Engineer: The target, a DUF3562 domain-containing protein, has this sequence: MADRAREDEAIHGVVERLTDDLSATRSPAEVEAAVAKAHASFTGRPVREFVPVLVERKARALLSDSRAGQ

The starting antibody Fv is: VH: QVQLQESGPGLVKPSETLSLTCTVSGYSISSGGELGWIRQPPGKGLEWIGSIVYLLETYYNPSLKTRVTISVDTSKNQFSLKLSSVTAADTAVYYCARIPFIRRGGRYYSPRGFDIWGQGTMVTVSS VL: QSALTQPPSASGSPGQSVTISCTGTSSDGRNLNYVSWYQQHPGKAPKLMIYEDSKRPSGVPDRFSGSKSGNTASLTVSGLQAEDEADYYCSSESGKMAPVFGGGTKLTVL

Predicted starting complex, target first:
Amino acid sequence: MADRAREDEAIHGVVERLTDDLSATRSPAEVEAAVAKAHASFTGRPVREFVPVLVERKARALLSDSRAGQ
Amino acid sequence: QVQLQESGPGLVKPSETLSLTCTVSGYSISSGGELGWIRQPPGKGLEWIGSIVYLLETYYNPSLKTRVTISVDTSKNQFSLKLSSVTAADTAVYYCARIPFIRRGGRYYSPRGFDIWGQGTMVTVSS
Amino acid sequence: QSALTQPPSASGSPGQSVTISCTGTSSDGRNLNYVSWYQQHPGKAPKLMIYEDSKRPSGVPDRFSGSKSGNTASLTVSGLQAEDEADYYCSSESGKMAPVFGGGTKLTVL
């Protein structure tokens, strides 16, 4: 219970940081969608402590790839 | 106190598989962080091969992805590199290295810098 | 090219300052991300000197400083000493979740 709440808070922090960092090129809705997609890709992983670190990296890559395709 | 040490054959024949092991001491692979392989051909620059975050994710350099496998043996606290179908272009010094996960302000983040490196091991691909 | 561009060489006299540049080649104009700098003496492993654009690991003297503006990062070595003669590599994380290294700069202390 506390671990889920801590993970959810960390994921909320990821959304906030990426929204701020990418505000010139991405909407908050796009950031939320990318973070949710990245977070879902770690569903069922037995080690959770570092999932938010990887979610942030993966979401940033997802948001960059759609722009960097040129 | 944390140390990384590469080991494996120094000579590999063309078309065979290069296989290296990094032994990690003073740090458990299961404690987090990103563990990577980087190579440097003689007289040339650094090239990232791939990294693993144990039980979470593995990342490979797209130019090598079809030939590379990185794996972990937690019982020995080691991680390994296999690079298949080698040619002379794969002759290099091979390093293992770590990117830490750092706790700051109640959260973990990754500074994306390799803070600890092994000493390197030379692998020559030759007939 | 999506590589990081560094000058192949740089030089300075003892006590002076030298600056080494690292420029991204991203076609979308995105800034460099999480720049690190590594020092490598001959026959030795690279050593992390700067991370997160401008931060120094413990034990790295403050005469090594990093900065970043837009698509260019800089490493400045002040108060040059003979032991600073080495190869220097920048790195950044590409938009494809891959560390990318610059081609390296050989720093000569004259």

Where do they meet?

Analyst: Mainly along the target's helical stretch from E49 to S64, which includes hydrophobic F50, V53 and L54 and basic R57 and K58, and at the loop from R45 to V47. Numbering is sequential along each chain, and antibody residues are marked heavy or light. Every structure and binding outcome here is computed, not measured.

Engineer: What happens with heavy G to S at position 32 and E to N at position 57?

Analyst: Predicted affinity falls. Heavy 32, in CDR-H1, loses a faint contact with target F50. Heavy N57, in CDR-H2, still rests on target F42 but lacks the charge for glutamate's salt bridge to R45. Either mutation could be responsible.

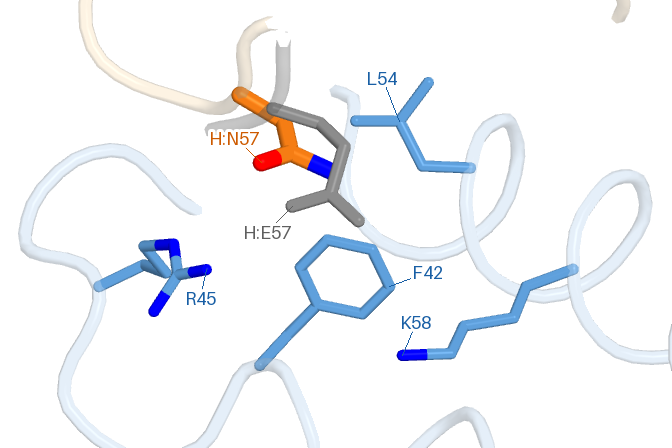
Heavy E to N at position 57 near target F42 and R45, with the old side chain gray, the new one orange and target residues blue. Throughout, dashed lines are the polar contacts of just the one model drawn; the description keeps to bonds found in a majority of the models.

Engineer: And heavy Y to F at position 108, in CDR-H3?

Analyst: It is predicted to be harmless, with no gain. The ring stays against target E49 and F50, so the lost hydrogen bond to E49 seems dispensable.

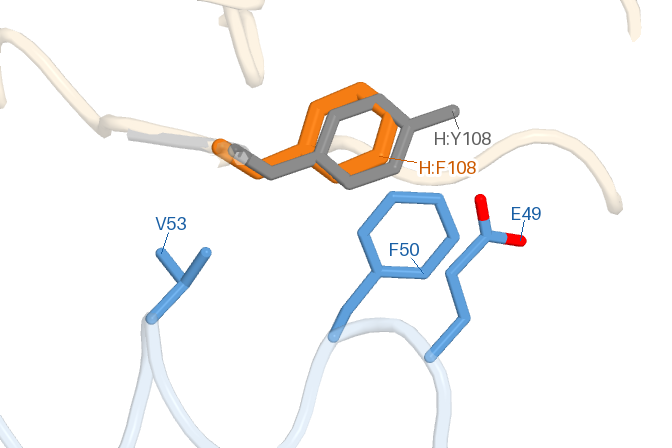
Heavy Y to F at position 108, beside target E49, F50 and V53.

Engineer: What about heavy E to F at position 34 with L to D at position 56?

Analyst: The pair is predicted to impair binding. In CDR-H1, heavy 34 trades its salt bridge with target R57 for packing. In CDR-H2, heavy L56 lies against target R45, F50 and L54, whereas aspartate holds no steady contact. The pose shifts, and both losses may contribute.

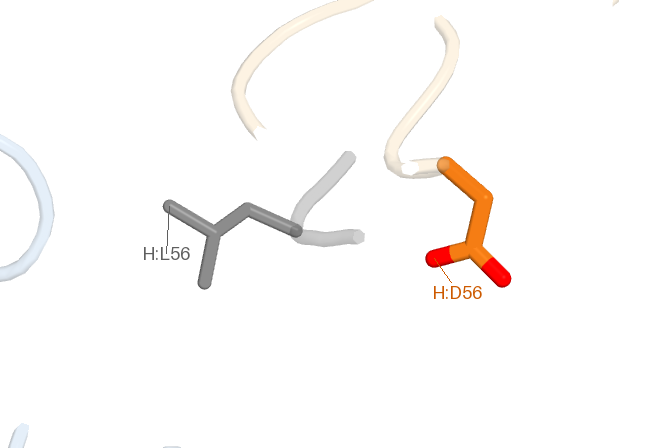
Heavy L to D at position 56, with the old binder overlaid on the new pose and no target residue near enough to draw.

Engineer: How does light M to Q at position 97, in CDR-L3, fare?

Analyst: The modelled interface improves, making this the best design so far. Glutamine keeps the backbone hydrogen bond to target R57 and the packing on K58, with less contact at R57 and A61. A polar side chain may suit these charged neighbours, though the contacts alone don't explain the gain.

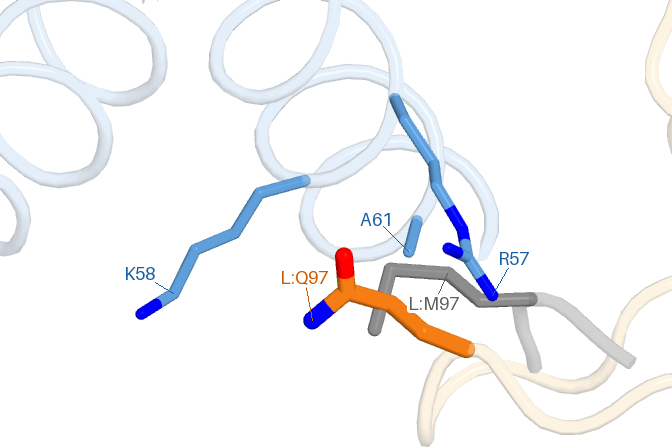
Light M to Q at position 97, beside target R57, K58 and A61.

Engineer: With that carried forward, what does light N to D at position 33 do?

Analyst: Predicted affinity holds steady. This CDR-L1 asparagine lies against target R60, while aspartate only grazes R60 and S64. The added charge forms no salt bridge.

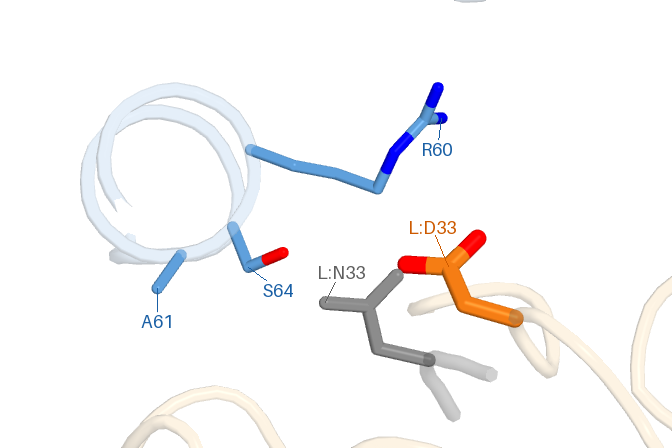
Light N to D at position 33, near target R60, A61 and S64.

Engineer: And light Q to E at position 97?

Analyst: The modelled interface is about as good, so glutamine stays. Glutamate keeps the backbone hydrogen bond and lies against target R57 and K58. Polarity seems sufficient here, even beside basic residues.

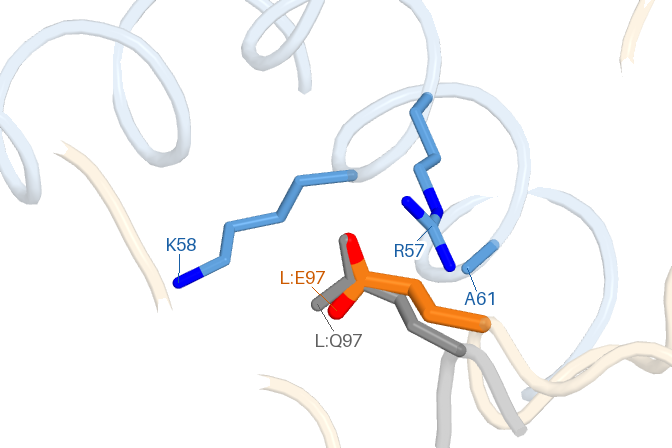
Light Q to E at position 97, beside target R57, K58 and A61.

Engineer: What about light N to K at position 31 with G to V at position 95?

Analyst: Together they are predicted to be neutral. Light 31, in CDR-L1, loses its slight touch on target S64, while valine in CDR-L3 packs there more closely than glycine. These peripheral changes may be minor or may cancel.

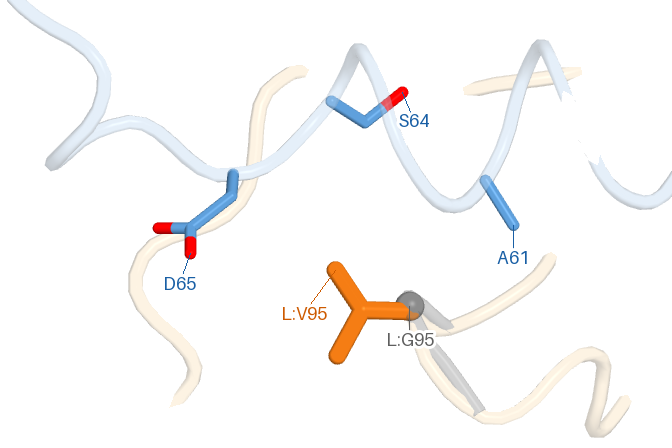
Light G to V at position 95, near target A61, S64 and D65.

Engineer: What does heavy E to Q at position 34 do?

Analyst: Predicted affinity falls sharply. The salt bridge to target R57 becomes a hydrogen bond, and heavy E57 switches from target R45 to K58. Glutamine is nearly glutamate's shape, which points to the negative charge as what matters.

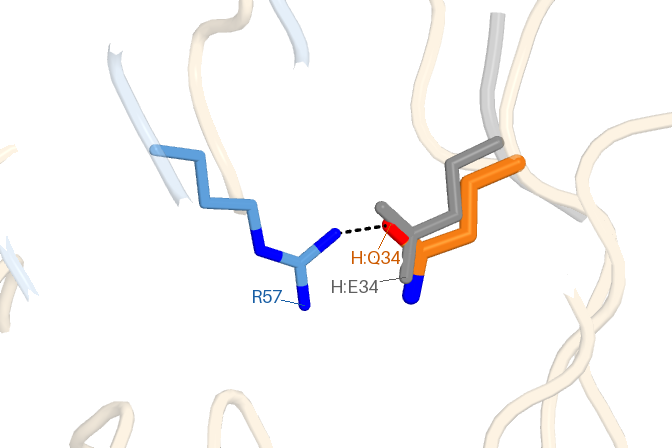
Heavy E to Q at position 34, beside target R57.

Engineer: How about heavy L to M at position 56 with light P to I at position 99?

Analyst: They are predicted to stabilize the complex, and this becomes the best design so far. Flexible methionine keeps leucine's backbone hydrogen bond to target R45 and its packing on R45, V47, F50 and L54, and also reaches P46. Light 99, in CDR-L3, only brushes target R57 either way, while light Y34 gains a hydrogen bond to target E56. A closer fit at heavy 56 is plausible, but neither mutation is isolated.

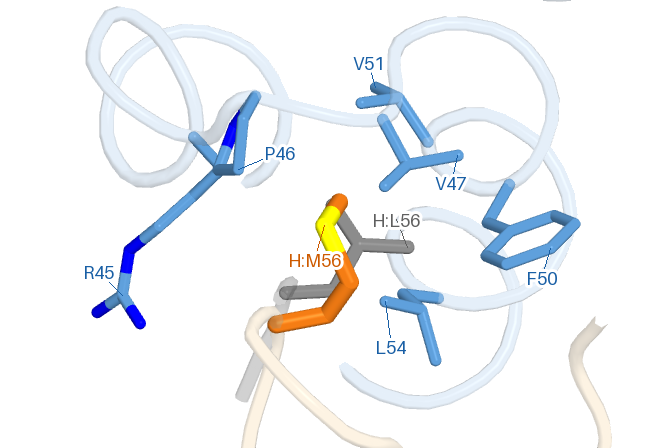
Heavy L to M at position 56, among target R45, P46, V47, F50 and L54.

Engineer: Building on that, what of heavy Y to I at position 108 with light I to E at position 99?

Analyst: Predicted affinity barely moves. Heavy I108 keeps the packing on target E49 and F50 and adds V53, suggesting a ring is optional. Light E99 still only skims target R57, without pairing with it.

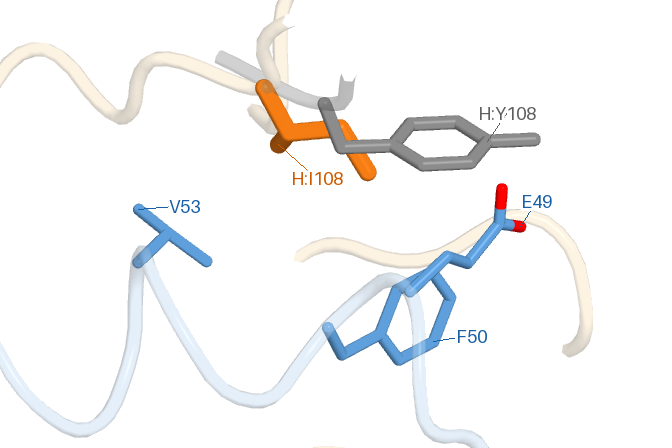
Heavy Y to I at position 108, beside target E49, F50 and V53.

Engineer: And heavy E to T at position 34 with light R to K at position 30?

Analyst: The modelled interface deteriorates severely. No reliable pose emerges, so new contacts can't be read. Threonine cannot replace the salt bridge to target R57, a likely cause, though a role for light 30, whose CDR-L1 arginine rests on target S64, can't be excluded.

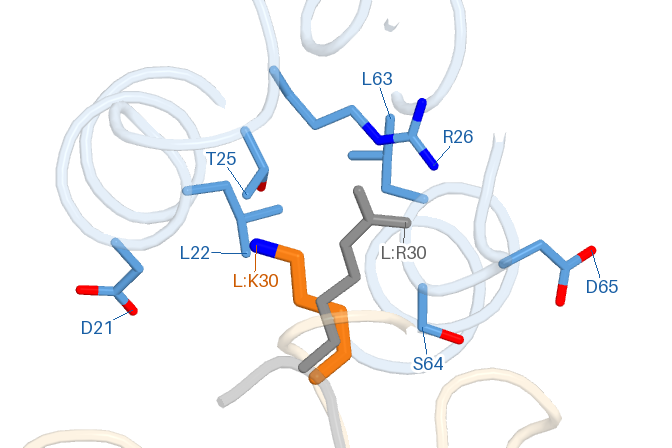
Light R to K at position 30, overlaid on the earlier design's pose near target L22, L63 and S64.

Engineer: What about heavy E to L at position 34, alone?

Analyst: It is predicted to be very harmful. Leucine hardly reaches target R57, and heavy M56 loses its packing on target R45 and P46. Hydrophobic bulk apparently cannot substitute for the charge pair.

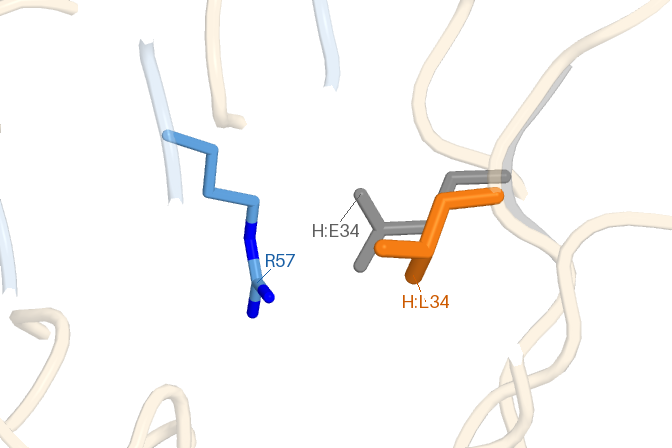
Heavy E to L at position 34, near target R57.

Engineer: How does heavy M to E at position 56 fare?

Analyst: It is predicted to destabilize the complex greatly. Glutamate forms a salt bridge with target R45 but gives up the backbone hydrogen bond and the packing on P46, V47, F50 and L54, and the pose moves. A carboxylate probably suits this largely nonpolar patch poorly.

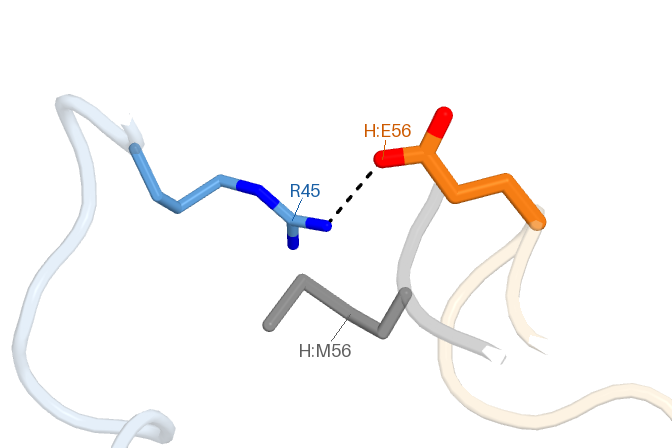
Heavy M to E at position 56 beside target R45, with the old binder overlaid on the new pose.

Engineer: And light A to Q at position 98, in CDR-L3?

Analyst: Predicted binding is essentially unchanged. Both residues merely graze target R57, so the longer side chain seems to find nothing to hold.

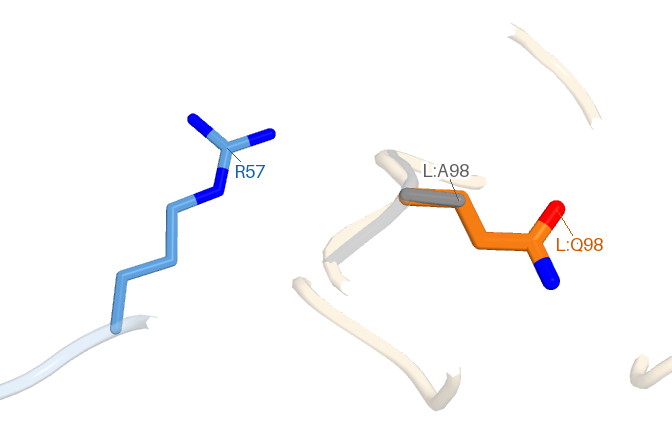
Light A to Q at position 98, near target R57.

Engineer: What happens with heavy M to F at position 56?

Analyst: Predicted affinity falls steeply. Phenylalanine keeps the backbone hydrogen bond and lies against target V47, F50 and L54, but no longer packs on R45 or P46. Heavy L55 also leaves P46. The rigid ring may fit this loop poorly despite being hydrophobic.

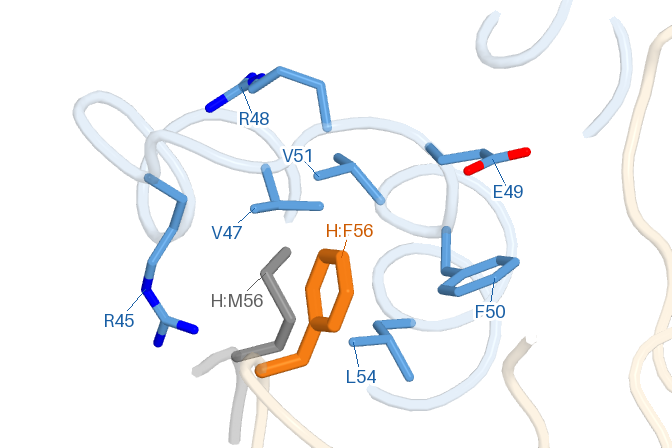
Heavy M to F at position 56, among target R45, V47, F50 and L54.

Engineer: What about heavy F to K at position 101 with light R to L at position 30?

Analyst: This design is predicted to impair binding. In CDR-H3, lysine gains a salt bridge to target E49 and still touches F50, but loses V53, while heavy M56 and Y108 come away from F50. Light L30 adds target L22 and R60 to its contact with S64. Weaker packing around F50 may be the cost, though the mutations aren't separated.

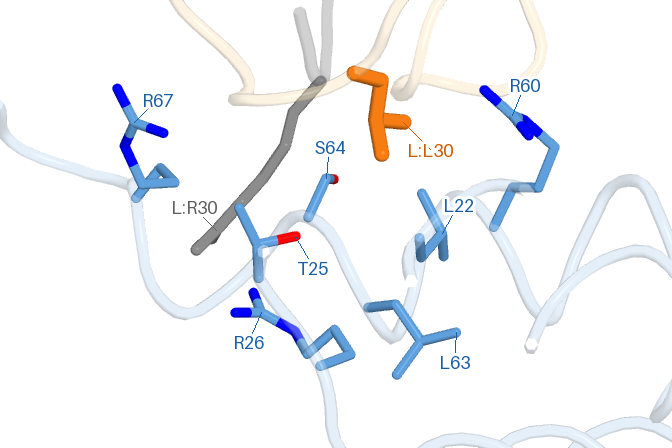
Light R to L at position 30, near target L22, R60 and S64.

Engineer: And heavy R to K at both positions 103 and 107?

Analyst: These CDR-H3 mutations are predicted to be harmless, without helping. Heavy 103 loses a glancing contact with target E49, and heavy 107 loses its salt bridge to target E9 and packing on A10. Those contacts appear to matter little.

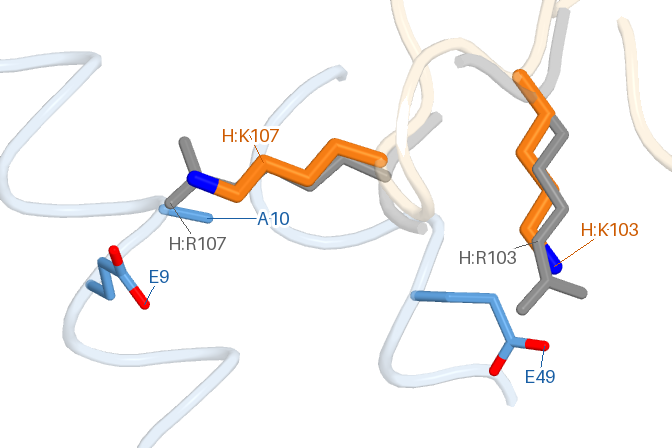
Heavy R to K at positions 103 and 107, near target E9, A10 and E49.

Engineer: Which design is best overall?

Analyst: The one with heavy L to M at position 56, light M to Q at position 97 and light P to I at position 99. Its predicted binding is far better than the start's, and its interface is modelled confidently: VH: QVQLQESGPGLVKPSETLSLTCTVSGYSISSGGELGWIRQPPGKGLEWIGSIVYLMETYYNPSLKTRVTISVDTSKNQFSLKLSSVTAADTAVYYCARIPFIRRGGRYYSPRGFDIWGQGTMVTVSS VL: QSALTQPPSASGSPGQSVTISCTGTSSDGRNLNYVSWYQQHPGKAPKLMIYEDSKRPSGVPDRFSGSKSGNTASLTVSGLQAEDEADYYCSSESGKQAIVFGGGTKLTVL

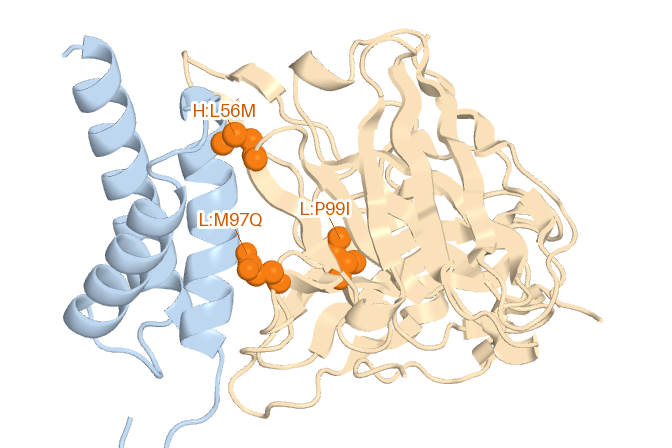
The whole final complex, with the target pale blue, the binder pale orange and side chains that differ from the start as orange spheres.

Engineer: So what does this target want from a binder?

Analyst: The predictions favor glutamate at heavy 34, paired with target R57, and a flexible, nonpolar side chain such as methionine at heavy 56, spanning the target's R45 loop, F50 and L54. They favor glutamine or glutamate at light 97, beside target R57 and K58. Less certainly, they support keeping heavy F101 against target F50 and V53, and heavy E57 near target R45. Heavy 108 appears to accept several hydrophobic side chains, and light 98 and 99 seem tolerant. The predictions argue against removing the charge at heavy 34, placing an acid or an aromatic ring at heavy 56, or trading nonpolar packing for a new salt bridge.